The target is a small CPxCG-related zinc finger protein from Halobacteria, possibly just one domain of it: MGKDKEPNEGTLPCMVCGTFQSYLNTAHMGTHDPEQPQSVPEYRDWVAEHSKLERTNPAIDSNQLLKPQLWRENEHLFEGWRSWR

The starting binder is a nanobody: QVQLQESGGGLVQAGDSLRLSCAASGRTDSISAMGWFRQAPGKEREFVAGIRWNSGSTHYADFVKGRFTISRDNVKNTVYLQMNSLKPEDTAVYYCAAQVRWTRRLGAEYFDYWGQGTQVTVSS

Structure prediction before any mutation:
């Protein structure tokens, strides 16, 4: 019921906590420790900082960070994300 | 392991502009954010503005939004605070600070390295 989902085509990882979700939203972000991102805008900022991309980069401002299919098509842009944690 | 040096402070009149600079040296590759804080006599140190080192995202305290602009030059490892429309209430020592471990929080306790400060005095 509150368990994280398994990796598959219908899920994507939250790069902050490593759990797989059907999509990422502010409700999920609110489950993080208080110093970690608590909202989608903060998540985008966190990803941009750790991937060394400008906050305004389209890869950061698009739905590819939030939706499984778009993640699968673009995950190479965030190679190494598991070490950011 | 990170050293910070502020410059650009001084005495100006109300309505004037100043640009503060903060040069970082040492292990600058570990910096996640740079920020400006200020402390007036008898008051606690307060956040003014911050910038994420890689992403360039900026954050401003409500009291300075619209008048001050933070920016960075990653080649020179330097951040700037452009202060426009200065008021006597802006008189303070301005400190540059660096955060190493990323946190969403920007209070002074979440910054690891500090400069010595530069005085800004705004006369009426």
């Amino acid at each position: 019921m509150g368990k994280d989902k398994e990796p598959n085509e219908g899920t994507l990882p939250c790069m902050v906590c490593g759990t797989f979700q059907s999509y990422l939203n502010t409700a999920h972000m609110g489950t993080h420790d208080p110093e970690q991102p608590q909202s989608v805008p903060e998540y985008r900022d966190w990803v941009a900082e750790h991937s060394k991309l400008e906050r305004t980069n389209p890869a950061i401002d698009s739905n590819q960070l939030l939706k499984p299919q778009l993640w699968r098509e673009n995950e190479h842009l965030f190679e190494g994300w598991r070490s950011w944690r | 392991q990170v050293q910070l040096q502020e410059s650009g402070g001084g005495l100006v009149q109300a309505g004037d502009s100043l640009r503060l600079s903060c040069a970082a040296s040492g292990r600058t590759d570990s910096i996640s954010a740079m920020g400006w804080f200020r402390q007036a006599p008898g008051k606690e140190r307060e956040f003014v503005a911050g910038i994420r080192w890689n992403s360039g995202s900026t954050h401003y305290a409500d009291f300075v939004k619209g008048r001050f602009t933070i920016s960075r030059d990653n080649v020179k490892n330097t951040v700037y605070l452009q202060m426009n429309s200065l008021k006597p209430e802006d008189t303070a020592v301005y400190y540059c600070a660096a955060q190493v471990r990323w946190t969403r929080r920007l209070g002074a306790e979440y910054f690891d390295y500090w400069g010595q400060g530069t005085q800004v005095t705004v006369s009426s």

The site combines a helical stretch of the target (Glu42, Asp45, Trp46, Ala48, Glu49, His50) with flanking loops (Pro34 to Gln38, Lys52 to Arg55). Numbering is sequential along each chain, without an antibody scheme. All structures and binding effects here are computed, not measured.

Changed residues belong to the binder, and their contact partners to the target. Each mutant is built from, and compared with, the best design so far.

Does p.Ser55Arg + p.Thr103Ile + p.Arg104Gly reduce affinity? Ser55 in CDR2 hydrogen-bonds to target Asp45 and Glu49. In CDR3, Thr103 bonds to the Glu35 backbone and Arg104 forms a salt bridge with Glu42.

Result: Yes, predicted affinity falls sharply, and no reliable pose emerges. Glycine cannot replace the salt bridge, and arginine may crowd position 55.

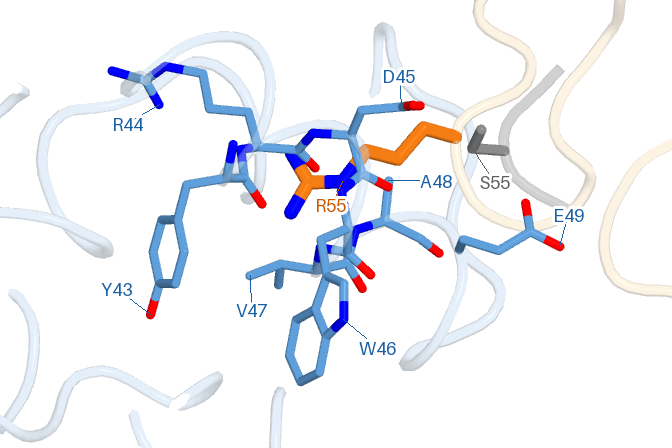
p.Ser55Arg, overlaid on the earlier pose near target Asp45 and Glu49, with old side chains gray, new ones orange and target residues blue. In every panel, a dashed line is a polar contact in that particular model; only those that persist from model to model count as bonds in the text.

Would p.Asn54Leu + p.Trp102Phe help or hurt the interaction? Asn54 in CDR2 hydrogen-bonds to target Glu49, while Trp102 in CDR3 rests against Gln36, Pro37, Trp46, Glu49 and His50.

Result: Hurt, badly, in the prediction. The binder's placement becomes uncertain. Leucine lacks a hydrogen-bonding side chain, and phenylalanine may underfill tryptophan's space.

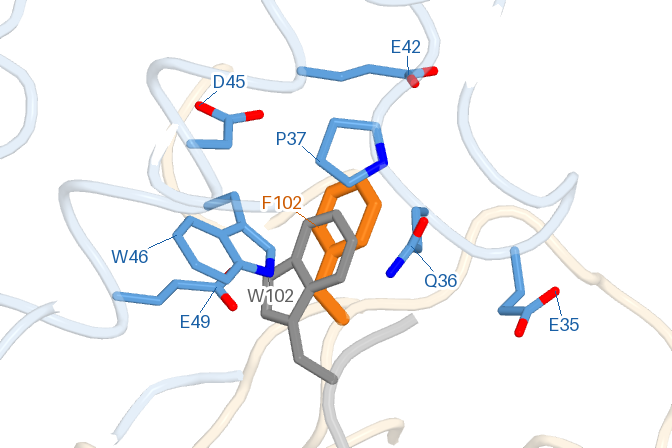
p.Trp102Phe near target Pro37, Trp46 and Glu49.

Would p.Ile31Val + p.Ser57Glu + p.Trp102Tyr likely compromise the binder's hold? Ile31 in CDR1 grazes target Glu49, Ser57 in CDR2 hydrogen-bonds to Asp45, and Trp102 lies between helix and loop.

Result: Yes, the modelled hold weakens greatly, with no dependable pose. Glutamate may repel Asp45, and tyrosine again shrinks the ring.

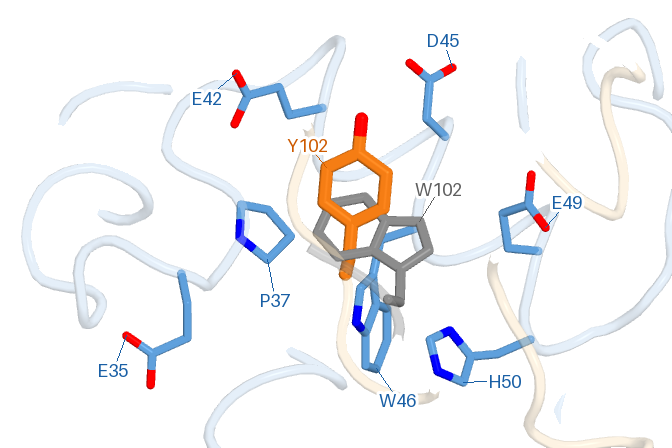
p.Trp102Tyr near target Pro37, Trp46 and His50.

Does p.Ser32Gly + p.Thr103Val + p.Arg105Ser reduce affinity? Ser32 in CDR1 brushes target Glu49, Thr103 bonds to the Glu35 backbone, and Arg105 in CDR3 leans on Glu35.

Result: Yes, predicted affinity decreases. Gly32 still brushes Glu49, Val103 only presses against Glu35, and Ser105 hydrogen-bonds to it. That new bonding may not repay the lost threonine hydroxyl and positive charge.

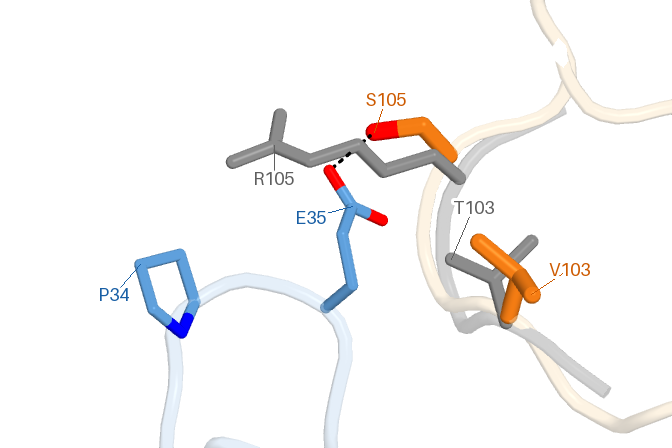
p.Arg105Ser and p.Thr103Val beside target Pro34 and Glu35.

Would p.Arg52Asn + p.Asn54Ser help or hurt? Arg52 in CDR2 forms a salt bridge with target Asp45, and Asn54 bonds to Glu49.

Result: Hurt, according to the model. Asn52 merely skims Glu49. Ser54 keeps its backbone bond to Glu49 and its packing, but makes no side-chain bonds. Both shorter residues probably anchor the acidic helix less well.

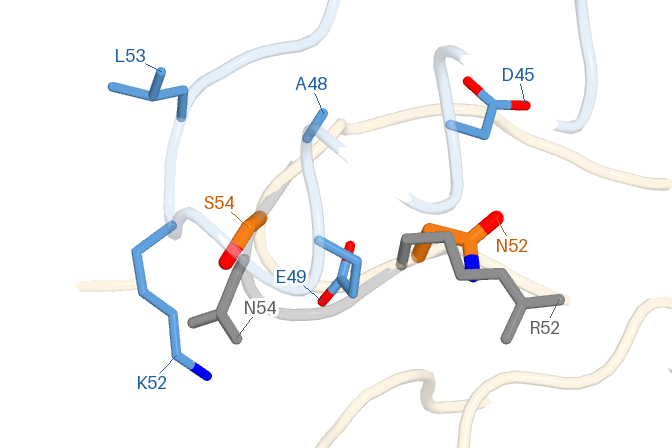
p.Asn54Ser and p.Arg52Asn near target Asp45, Glu49 and Lys52.

Would p.Ser57Ile + p.Tyr110Trp likely compromise the hold? Ser57 hydrogen-bonds to target Asp45, and Tyr110 in CDR3 lies against Glu35.

Result: Unlikely; the predicted hold tightens, and this becomes the best design so far. Ile57 hardly reaches Asp45, while Trp110 stays against Glu35. Target Glu49 gains a hydrogen bond from Ser32 and a salt bridge from Arg52, and Asn54 shifts its bonding to the target's Leu53 backbone. The larger ring or this rearrangement could explain the gain.

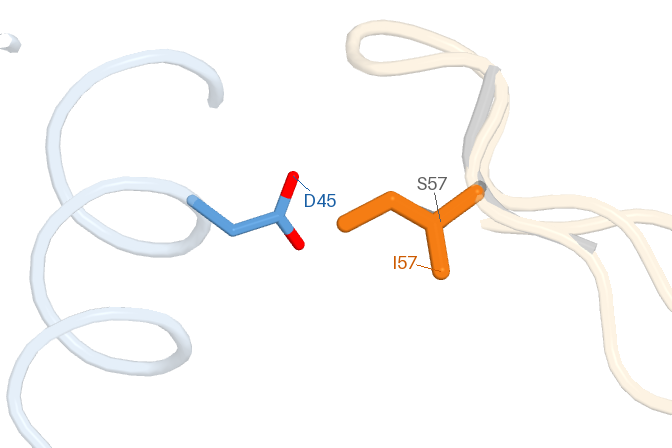
p.Ser57Ile beside target Asp45, with the old binder overlaid on the new pose.

Does p.Ser55Ala + p.Arg104Tyr + p.Arg105Ala reduce affinity? Ser55 bonds to target Asp45, Arg104 pairs with Glu42, and both arginines touch Glu35.

Result: Yes, computed affinity drops steeply and the pose is unresolved. Removing a hydroxyl and positive charges probably leaves these acids without suitable partners.

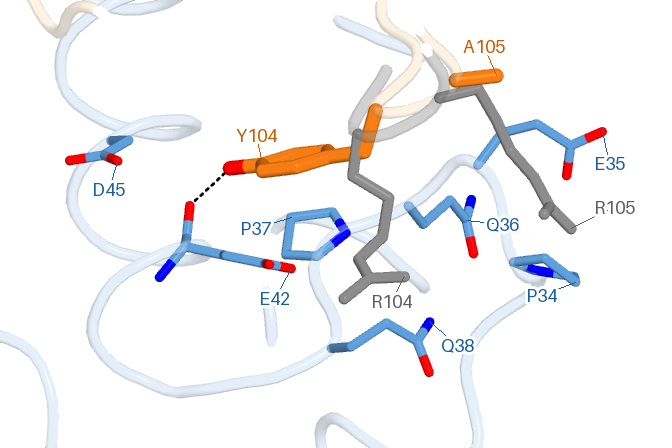
p.Arg104Tyr and p.Arg105Ala near target Glu35 and Glu42.

Would p.Ser55Val + p.Arg104His help or hurt? Ser55 bonds to target Asp45, while Arg104 runs along Pro34, Glu35 and Gln38 to Glu42.

Result: Hurt, and by a large predicted margin. No convincing arrangement appears. Valine has no hydroxyl, and histidine, short and mostly neutral, is probably a poor substitute for arginine.

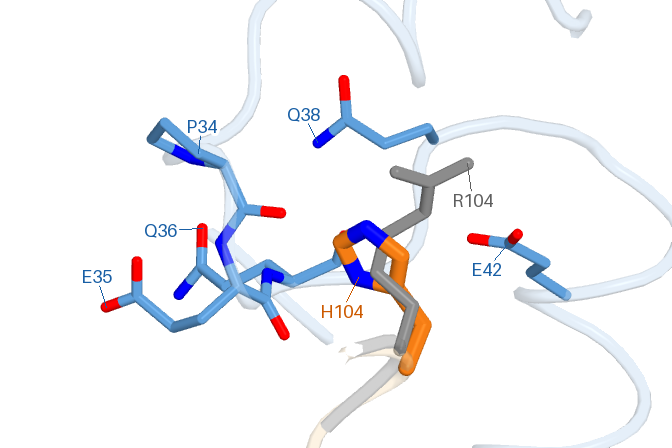
p.Arg104His near target Glu35, Gln38 and Glu42.

Would p.Asn54Arg + p.Thr103Ser + p.Arg104Gln likely compromise the hold? Asn54 touches target Glu49 and bonds to the Leu53 backbone, Thr103 bonds to Glu35, and Arg104 pairs with Glu42.

Result: Yes, severely, the model suggests, and it cannot place the binder with confidence. Net charge is unchanged, hinting that a charge's location matters.

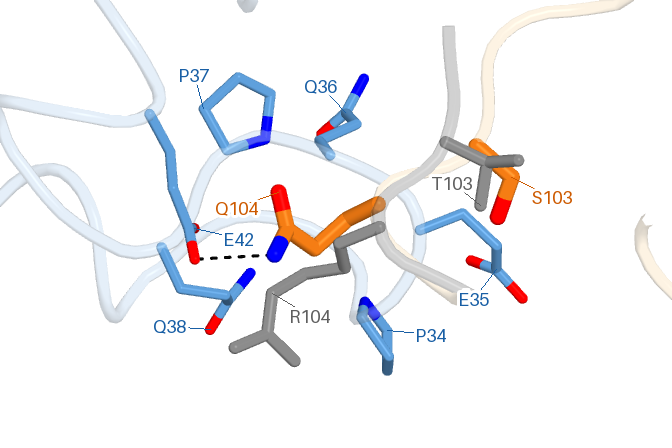
p.Arg104Gln and p.Thr103Ser near target Glu35 and Glu42.

Does p.Arg52Tyr + p.Asn54Asp + p.Arg104Phe reduce affinity? Arg52 pairs with target Asp45 and Glu49, Asn54 touches Glu49, and Arg104 pairs with Glu42.

Result: Yes, predicted affinity plunges, leaving no trustworthy pose. Aromatic rings cannot form those salt bridges, and aspartate may repel Glu49.

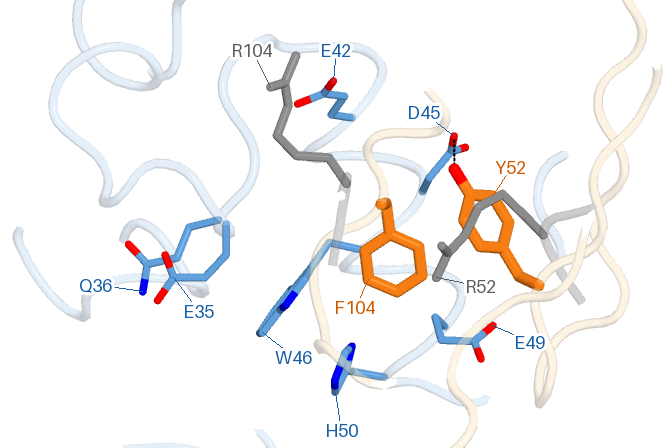
p.Arg104Phe and p.Arg52Tyr near target Glu42, Asp45 and Glu49.

Would p.Arg52Pro + p.Ile57Thr + p.Thr103Leu help or hurt? Arg52 pairs with target Asp45 and Glu49, Ile57 grazes Asp45, and Thr103 bonds to the Glu35 backbone.

Result: Hurt, heavily, as modelled, with the binder's position in doubt. Proline removes the charge and may distort CDR2, while leucine lacks threonine's hydroxyl.

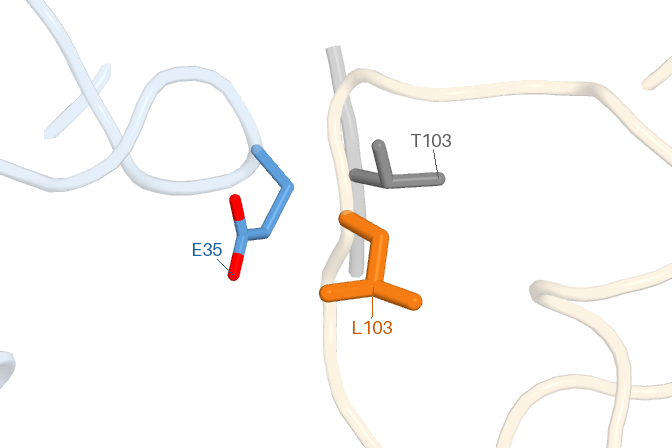
p.Thr103Leu beside target Glu35.

Would p.Ser32Pro + p.Arg104Thr likely compromise the hold? Ser32 hydrogen-bonds to target Glu49, and Arg104 pairs with Glu42.

Result: Yes, the expected hold is far weaker, and no clear pose is found. Proline cannot donate a hydrogen bond, and uncharged threonine probably falls short of Glu42.

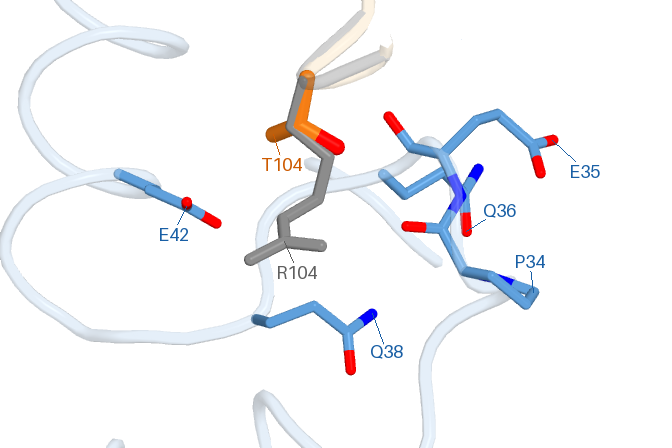
p.Arg104Thr, overlaid on the earlier pose near target Glu35 and Glu42.

Does p.Ser32Thr + p.Ile57Ser + p.Val100Leu reduce affinity? Ser32 bonds to target Glu49, Ile57 skims Asp45, and Val100 in CDR3 has no lasting target contact.

Result: No, predicted affinity increases, and these changes are carried forward. Thr32 nestles against Glu49, and the restored Ser57 bonds to Asp45. Asn54 regains its bonds to Glu49, while Arg52 keeps only its Asp45 bridge. Renewed hydrogen bonding may help; Leu100 makes no steady contact, so any contribution is probably indirect.

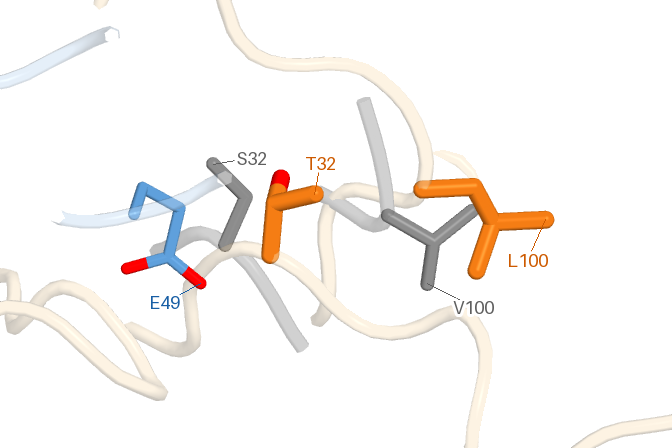
p.Ser32Thr and p.Val100Leu, shown with target Glu49.

Would p.Arg52Tyr + p.Trp102Lys help or hurt? Arg52 pairs with target Asp45. Trp102 now hydrogen-bonds to Asp45 too, besides packing against Pro37, Trp46 and His50.

Result: Hurt, greatly, in the prediction, which settles on no firm pose. Lysine's charge might suit nearby acids, but its thin chain probably cannot replace a broad ring, and the Arg52 charge is gone.

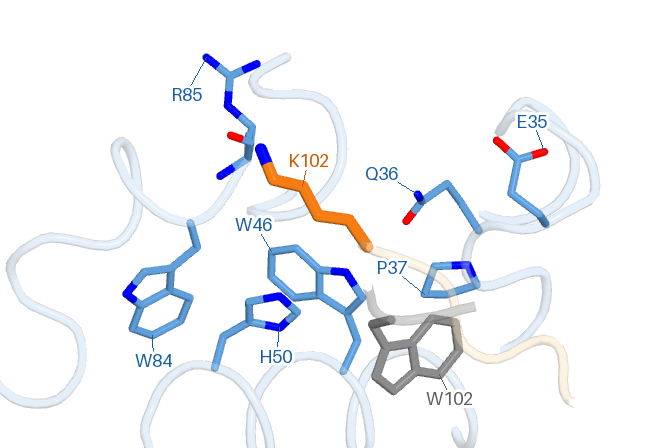
p.Trp102Lys, overlaid on the earlier pose near target Pro37, Trp46 and His50.

Would p.Thr32Ser + p.Thr103Ser likely compromise the hold? Thr32 sits against target Glu49, and Thr103 bonds to the Glu35 backbone.

Result: Yes, the computed hold loosens markedly. Both serines only graze their partners. Trp102 loses its Asp45 bond and Arg105 leaves Pro34 and Glu35, although Ser55 and Arg104 gain contacts. Threonine's methyl group may supply packing or orient the hydroxyl.

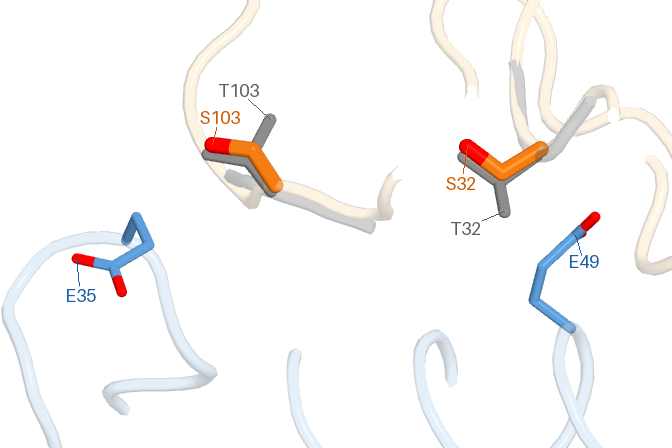
p.Thr32Ser and p.Thr103Ser with target Glu49 and Glu35.

Does p.Asn54Ala + p.Trp102Phe reduce affinity? Asn54 bonds to target Glu49, and Trp102 packs between helix and loop while bonding to Asp45.

Result: Yes, modelled affinity falls a long way, without a credible pose. Neither new side chain can hydrogen-bond, and both are smaller, which probably leaves gaps.

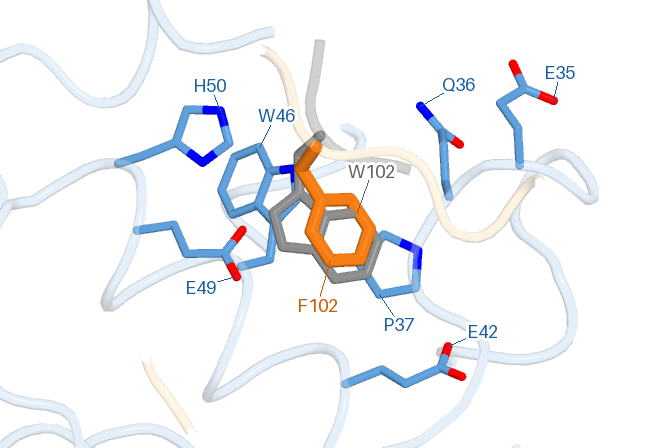
p.Trp102Phe near target Pro37, Trp46 and His50.

Would p.Arg52Lys + p.Ser55Asn + p.Trp110Ala help or hurt? Arg52 and Ser55 both engage target Asp45, and Trp110 covers Glu35.

Result: Hurt, with a large predicted loss. The binder's Lys52 only brushes Glu49, Asn55 keeps just a backbone bond to Glu49, and Ala110 has no steady contact. Ser57 also releases Asp45. Positive charge alone appears insufficient at position 52, though the other changes may share the blame.

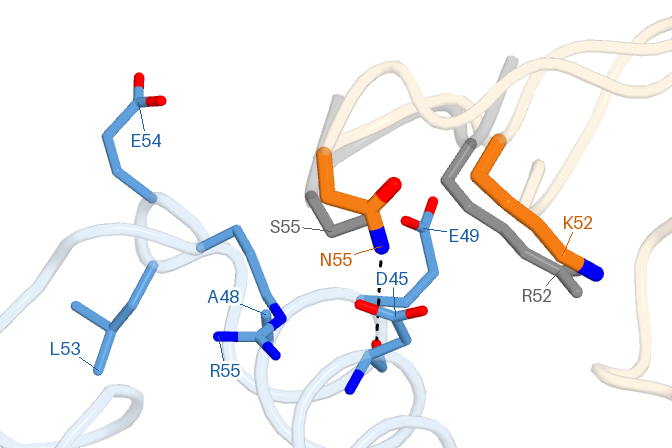
p.Ser55Asn and p.Arg52Lys near target Asp45 and Glu49.

The best design overall carries p.Ser32Thr + p.Val100Leu + p.Tyr110Trp, with Ser57 restored. It is predicted to bind far better than the start, with moderate confidence in its interface.

Its sequence is: QVQLQESGGGLVQAGDSLRLSCAASGRTDSITAMGWFRQAPGKEREFVAGIRWNSGSTHYADFVKGRFTISRDNVKNTVYLQMNSLKPEDTAVYYCAAQLRWTRRLGAEWFDYWGQGTQVTVSS

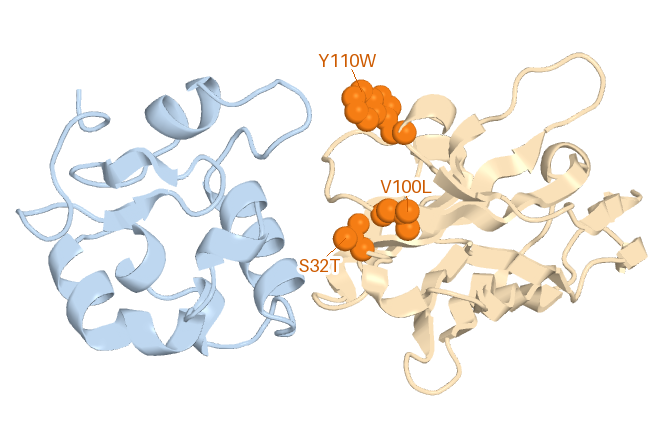
The final complex, with the target pale blue, the binder pale orange and side chains that differ from the start as orange spheres.

The predictions favor a binder that meets this acidic site with well-placed positive charges and hydrogen-bond donors around a large aromatic ring. Every mutant combines changes, so individual preferences remain inferences.

On the binder, they favor arginine at 52 for target Asp45, arginine at 104 for Glu42, and tryptophan at 102 against Pro37, Trp46 and His50. Small polar Asn54 and Ser55 suit Glu49 and Asp45, and Thr103 suits the Glu35 backbone. Thr32 packs against Glu49, and Arg105 and Trp110 against Glu35. Position 57 seems more tolerant, since serine and isoleucine each appear in an improved design.

The predictions argue against replacing Arg52 or Arg104, shrinking Trp102, adding acidic side chains opposite Asp45 or Glu49, and trading the polar residues at 54, 55 and 103 for hydrophobic ones.